Q: The target is a stress-response A/B barrel domain-containing protein from Actinomycetes.

Target sequence: MIRHIVLFKFKPGYGWGHPDVEAAERISVRVGAEVPELVEWQVGRNVSDRPIAYDYAVIGLVADEAALERYLVHPFHQQAIDKWRLISDWVVADLLEEPAGTAPRTATPSTASA

Starting minibinder: MSRPERVARALLAIIASNPKMPYEEAVRRVNAFLDAAGASRRLGELMVDALSRIGERESDPALKNAVRLSKGLIRLRFGMNA

Predicted complex (target, then binder):
């Protein structure tokens, strides 16, 4: 499976309370329901007070690279992209992830603190 | 009509001609079209802008969806998606 992570940073002049920012957030909340390739979808505002923190994140889970491509070009996702391009810049990470219920990872018990 | 708009409308016509086109075929045909047009990333950006204006003026939901898919396929080709 592929864990798709996007971090958004507002352009100068944009912030929470701005109507275009809130419109971008509203559409992103709906992406998980509108795009069938997304088996998991999580969104959220940054809560940390750090200079390097981004302002908003979306995190999706798709089955494979073909599903990722279908999500990326999906018409509903393109509406979300149009809103976020107006008010932000972003960075992406796509991580390989084991499906839930695969064989357990080998764990070495800690003798020091467990 | 500008060159980006003419090229964008030609690409849109490919997608709109078969609303049930399989995804893999749509990618292949769009990539082949962009290659034949000698499209740079900059031309791709201008085409997306033209498609946005076309879609804003369009009332047919099927054509609006074809516009959005066309923008997505250009963005996929040039790494402009999120």
């Amino acid at each position: 499976m592929i864990r798709h992570i996007v971090l958004f940073k507002f352009k100068p002049g944009y912030g929470w309370g701005h109507p275009d920012v809130e419109a971008a957030e509203r559409i992103s909340v709906r992406v998980g329901a509108e795009v069938p390739e997304l088996v998991e979808w999580q969104v959220g505002r940054n809560v940390s007070d750090r200079p390097i923190a981004y302002d908003y994140a979306v995190i999706g889970l798709v089955a494979d690279e073909a599903a990722l491509e279908r999500y990326l070009v999906h018409p509903f996702h393109q509406q979300a992209i149009d809103k976020w391009r107006l008010i932000s810049d972003w960075v992406v990470a796509d991580l390989l992830e084991e499906p839930a219920g695969t064989a357990p990872r080998t764990a070495t018990p800690s003798t020091a603190s467990a | 009509m500008s060159r980006p708009e003419r090229v964008a409308r030609a690409l849109l016509a490919i997608i709109a001609s078969n609303p049930k086109m399989p995804y893999e075929e749509a990618v292949r045909r769009v990539n082949a079209f962009l290659d034949a047009a000698g499209a740079s990333r900059r031309l791709g950006e201008l085409m997306v802008d033209a498609l946005s204006r076309i879609g804003e003026r369009e009332s047919d939901p099927a054509l609006k969806n074809a516009v959005r898919l066309s923008k997505g396929l250009i963005r996929l080709r040039f790494g402009m998606n999120a």

A: All structures and binding outcomes here are computed predictions, not measurements.

Q: What does the binder swap M80E do?

A: Met80, in the binder's tail loop, only grazes target Arg85 and Trp90. The swap is predicted to diminish binding. The model cannot place this mutant reliably, and such faint original contacts do not explain the loss.

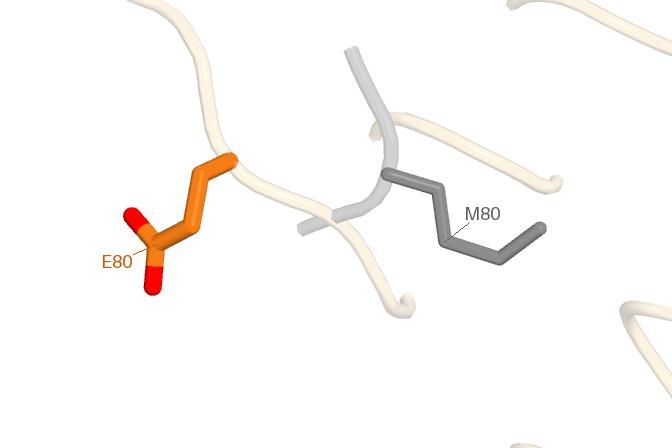
M80E is overlaid on the earlier pose, with the old side chain gray and the new one orange; target residues, blue in close-ups, are too distant to appear. Here and below, any dashes link polar atoms that lie close in one sampled model; the text goes by what most predictions agree on, which may be fewer bonds.

Q: What about R68L/R75T, in binder helix 4?

A: Arg68 rests against target Pro75 and Gln79. Arg75 hydrogen-bonds to target Gln78, touches Ile81 and forms a salt bridge with Asp82, close to the like-charged Arg85. Predicted affinity is about unchanged, so the start remains the current lead. Leu68 keeps the Pro75 contact, Thr75 keeps the Gln78 bond, and binder Asn81 trades its Gln78 bond for a backbone bond to target Trp90. Gains and losses may cancel.

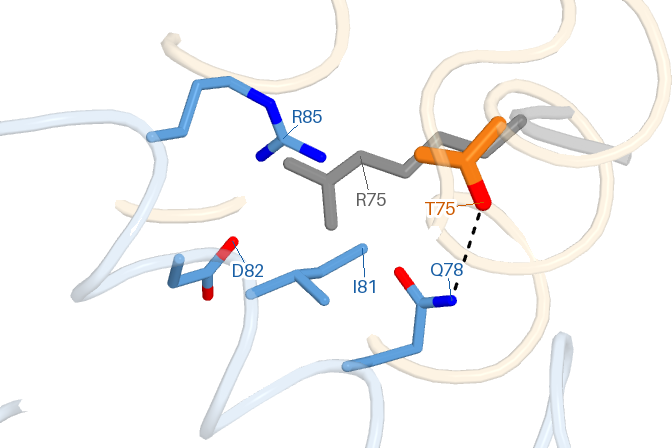
R75T is shown with target Gln78, Ile81, Asp82 and Arg85.

Q: And R75H/N81F?

A: Binder Arg75 and Asn81 both hydrogen-bond to target Gln78, and Asn81 also touches target Leu72. The pair is computed to be unfavorable. No dependable complex emerges; removing both partners of Gln78 could contribute, but neither swap can be blamed alone.

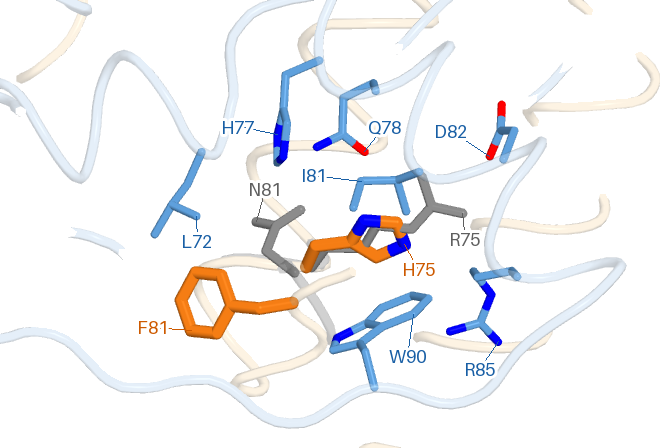
R75H/N81F is overlaid on the earlier pose near target Leu72, Gln78, Asp82 and Trp90.

Q: How does A82P fare?

A: Ala82, the binder's terminal residue, makes a backbone hydrogen bond to target His4 and touches Trp90. This is a predicted loss. The mutant's placement is uncertain, but proline may restrict the backbone shape that the tail needs.

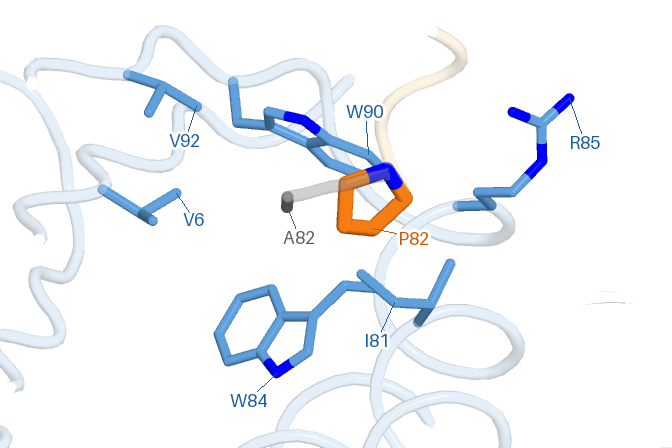
A82P is overlaid on the earlier pose near target Val6, Ile81, Trp84 and Trp90.

Q: What happens with K71I?

A: Lys71, in binder helix 4, forms a salt bridge with target Asp82. Predicted affinity falls. The model finds no convincing arrangement, plausibly because isoleucine offers nothing to that carboxylate.

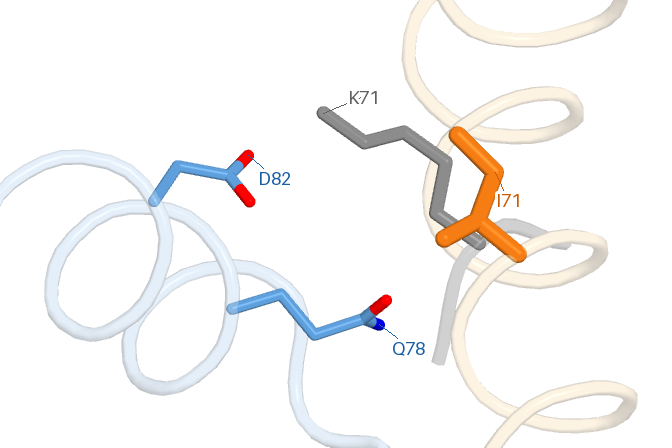
K71I is shown with target Gln78 and Asp82.

Q: And L73Y/A82L?

A: Binder Leu73, in helix 4, just brushes target Val73, while Ala82 meets target His4 and Trp90. The mutant is less likely to bind, by the model. With no trustworthy structure and two swaps at once, the cause stays open.

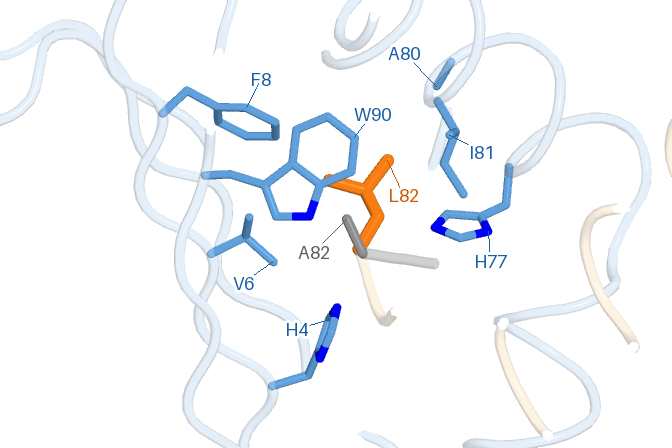
A82L is shown among target His4, Val6, Phe8, His77 and Trp90.

Q: What does K71N do?

A: It replaces the binder lysine paired with target Asp82, and is predicted to diminish binding. No clear binding mode results. Asparagine is polar but short and neutral, which suggests that polarity cannot stand in for lysine's reach and charge.

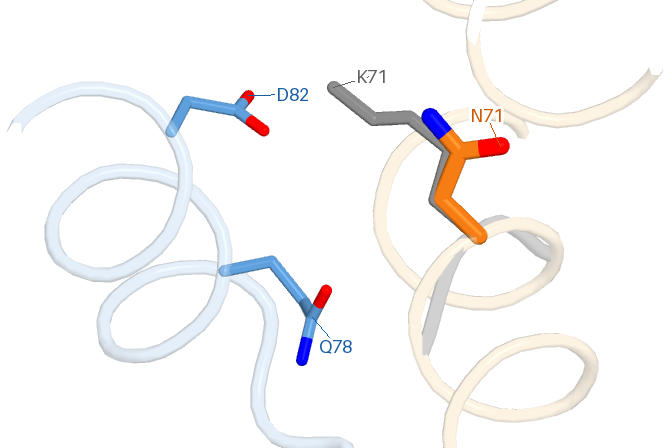
K71N is overlaid on the earlier pose beside target Gln78 and Asp82.

Q: How about Y23D?

A: Tyr23, in binder helix 2, lies against target Glu69, Arg70 and Val73 and hydrogen-bonds to Glu69. The swap is computed to be unfavorable. The new contacts are unresolved, but aspartate probably gives up the ring's packing while bringing negative charge near Glu69.

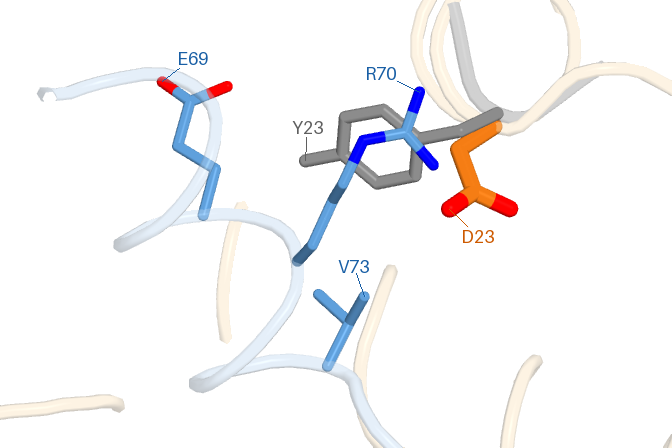
Y23D is overlaid on the earlier pose beside target Glu69, Arg70 and Val73.

Q: And K71Q/R75Q?

A: Binder Lys71 and Arg75 both form salt bridges with target Asp82. The result is a predicted loss. The model does not settle on a complex, perhaps because neutral glutamines leave Asp82 without either positive partner.

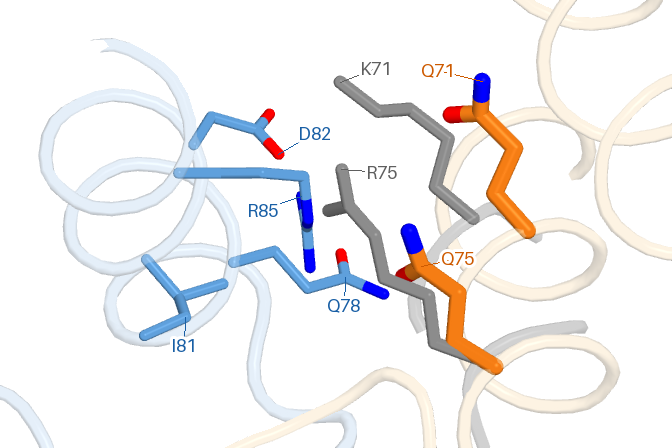
K71Q/R75Q is shown with target Gln78, Ile81, Asp82 and Arg85.

Q: What about R75M by itself?

A: Binder Arg75 engages target Gln78, Ile81 and Asp82. Predicted affinity falls, and the docking becomes uncertain. Methionine is long but a poor hydrogen-bond partner, so the polar contacts seem to matter.

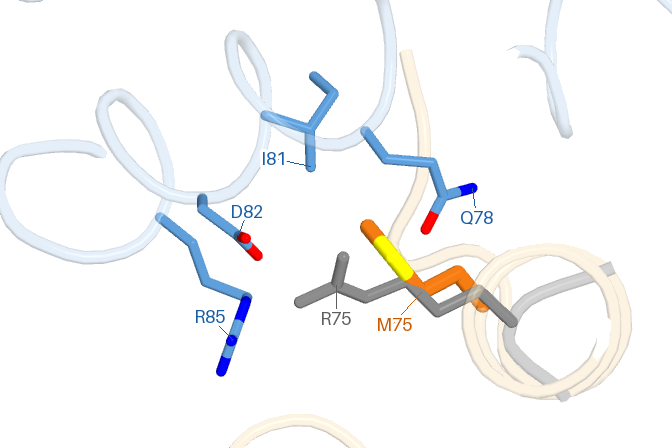
R75M is shown with target Gln78, Ile81, Asp82 and Arg85.

Q: How does Y23F fare?

A: Binder Tyr23 covers target Glu69, Arg70 and Val73, with a hydrogen bond to Glu69. The swap is predicted to boost binding greatly, and this mutant becomes the current lead. Phe23 keeps the packing without the bond. Elsewhere, binder Asp49 gains a salt bridge with target Arg85, Leu76 reaches target Glu69, and Asn81 meets target Ile81. The ring appears to be what counts, and dropping the hydroxyl may let the binder seat better.

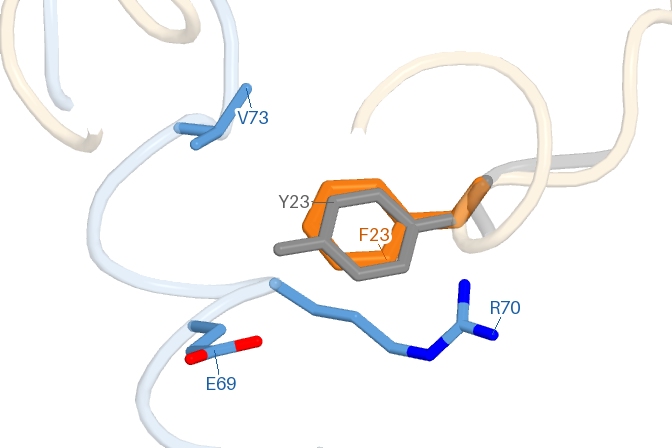
Y23F is shown with target Glu69, Arg70 and Val73.

Q: With Phe23 carried forward, what does R68S do?

A: Binder Arg68 lies against target Pro75 and Gln79. This mutant is less likely to bind than the current lead, by the model. Ser68 retains only Pro75, and binder Leu73 and Asn81 slip away from target Val73 and Ile81, respectively. Serine may be too small to support this edge.

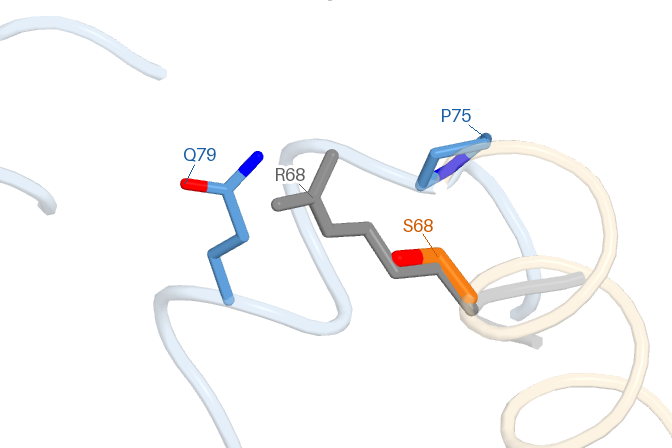
R68S is shown with target Pro75 and Gln79.

Q: And R75Y?

A: It replaces the binder arginine that reaches target Gln78, Ile81 and Asp82. The predicted loss is large. No reliable placement is found; a rigid, neutral ring probably fits this largely polar patch poorly.

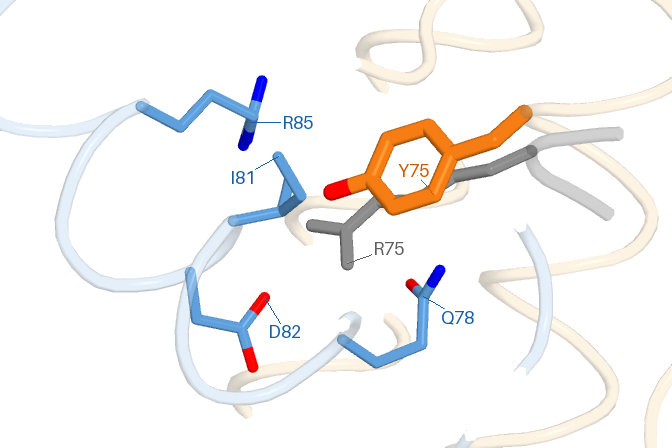
R75Y is shown with target Gln78, Ile81, Asp82 and Arg85.

Q: What happens with A82F?

A: Binder Ala82 touches target Trp90 and has a backbone bond to His4. Predicted affinity rises sharply, making Y23F/A82F the current lead. Phe82 nestles among target Val6, Phe8, His77, Ala80, Ile81, Trp84 and Trp90, with backbone hydrogen bonds to His4, Tyr71 and His77. Its ring seems to fill a mostly hydrophobic pocket between the target's strands and helix. That apparently outweighs binder Asn81 exchanging its contacts with target Leu72, Gln78 and Ile81 for a backbone bond to Trp90.

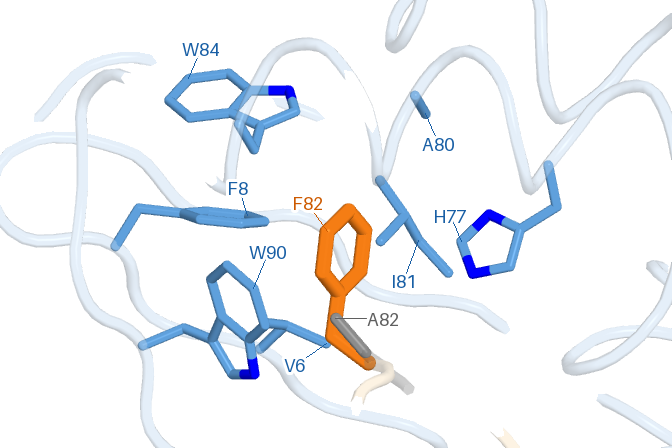
A82F is shown among target Val6, Phe8, His77, Ala80, Ile81, Trp84 and Trp90.

Q: How about G72I/N81Y?

A: Gly72, in binder helix 4, makes only glancing contact with target Val73 and Gln78, and Asn81 has its backbone bond to target Trp90. The pair is computed to be strongly unfavorable. Ile72 presses on Val73 and Gln78, and Tyr81 adds target Leu72, but binder Phe23 loses target Glu69 and Arg70, and Arg68 loses target Gln79. The added bulk may wedge the surfaces apart, though neither swap is isolated.

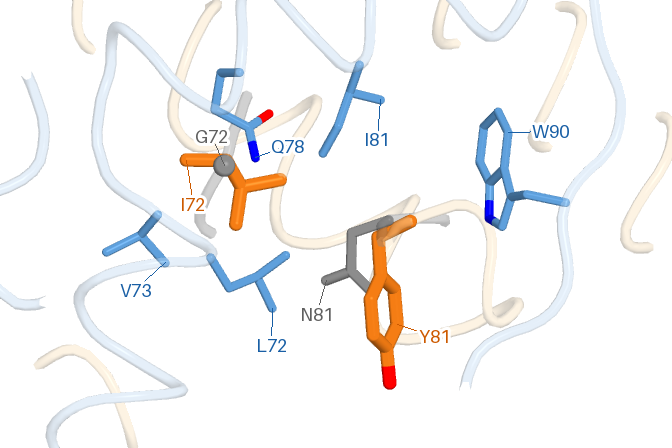
G72I/N81Y is shown with target Leu72, Val73, Gln78, Ile81 and Trp90.

Q: And G72Q/L76F?

A: Binder Gly72 skims target Val73 and Gln78, while Leu76, a helical turn away, sits on target Glu69, Leu72 and Val73. Predicted affinity falls steeply. The model cannot position the mutant with any certainty. Both residues grow, so crowding by either is plausible.

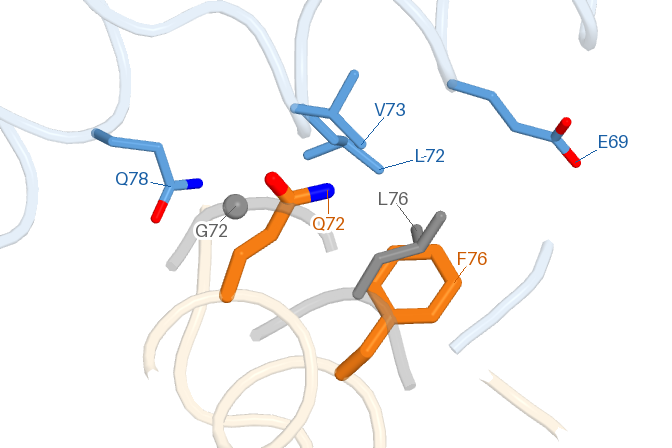
G72Q/L76F is shown with target Glu69, Leu72, Val73 and Gln78.

Q: What does R68S/F82P do?

A: Binder Arg68 touches target Pro75 and Gln79, and Phe82 occupies the pocket. The mutant is much less likely to bind, by the model. Ser68 loses Gln79. Pro82 stays at the pocket but misses target Phe8, Ala80 and Trp84, along with the backbone bonds to Tyr71 and His77. A poorly filled pocket probably adds to the cost that R68S shows alone.

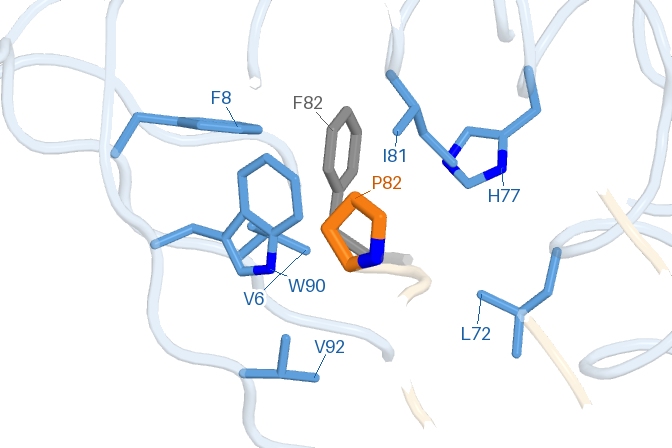
F82P is shown with target Val6, Phe8, His77, Ile81 and Trp90.

Q: How does R68E fare?

A: It reverses the charge of the binder residue beside target Pro75 and Gln79. The swap is computed to be roughly neutral and is not carried forward. Glu68 keeps Pro75 but sits near the like-charged target Asp82, and binder Asn81 regains target Leu72. Taken with the leucine and serine mutants, this suggests that size matters more here than charge.

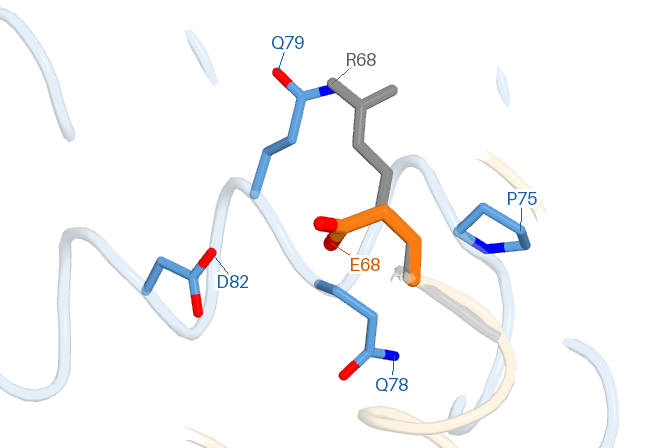
R68E is shown with target Pro75, Gln78, Gln79 and Asp82.

Q: And R68E/L73F?

A: In the current lead, Arg68 contacts target Pro75 and Gln79, and Leu73 contacts target Val73. The pair brings a predicted gain and becomes the current lead. Phe73 stays on Val73, while Glu68 touches target Pro75 and Gln78, still near Asp82. Binder Leu69 picks up target Pro75 and Asn81 picks up target Leu72, although Phe82 loses its backbone bond to target Tyr71. Since R68E alone changes little, L73F likely supplies the benefit, perhaps by adjusting how helix 4 sits, but it may depend on Glu68.

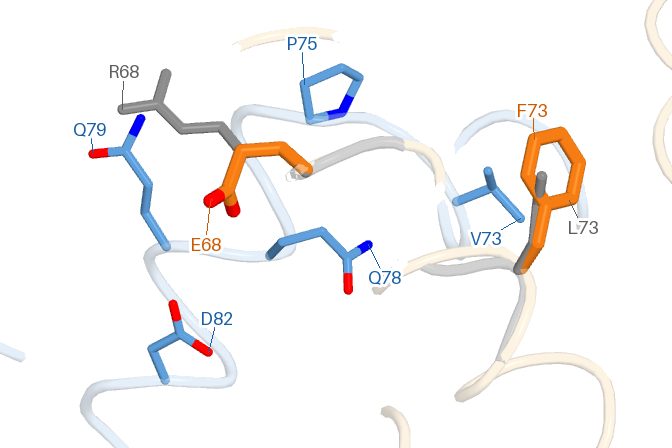
R68E/L73F is shown with target Val73, Pro75, Gln78, Gln79 and Asp82.

Q: Which design ranks highest overall?

A: The Y23F/R68E/L73F/A82F mutant. It has a confidently modelled interface and is far more likely to bind than the start, by the model.

Its sequence: MSRPERVARALLAIIASNPKMPFEEAVRRVNAFLDAAGASRRLGELMVDALSRIGERESDPALKNAVELSKGFIRLRFGMNF

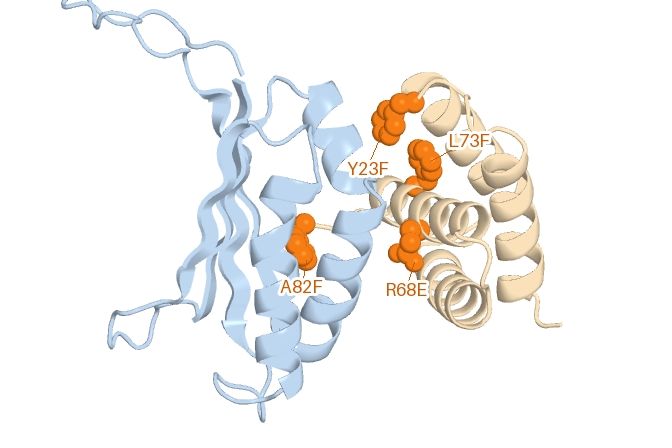
The whole final complex shows the target in pale blue and the binder in pale orange, with side chains that differ from the start as orange spheres.

Q: What does this target want from a binder?

A: The predictions chiefly favor two phenylalanine anchors on the binder: Phe82 in the pocket lined by target Val6, Phe8, Trp84 and Trp90, and Phe23 across target Glu69, Arg70 and Val73. They also favor hydrophobic residues in helix 4, with Leu69, Phe73 and Leu76 covering the patch around target Leu72, Val73 and Pro75.

On the polar side, they favor long, positive side chains at binder positions 71 and 75 facing target Asp82, with position 75 hydrogen-bonding to target Gln78. Binder Asp49 pairs with target Arg85, though no swap tests it, and binder position 68 accepts either charge.

They argue against serine at binder position 68, aspartate at 23, proline at 82 and neutral replacements at 71. Replacing Arg75 is also risky, with only threonine tolerated, and that alongside R68L. Keeping binder Gly72 looks safest, although its larger replacements appear only together with other bulky swaps.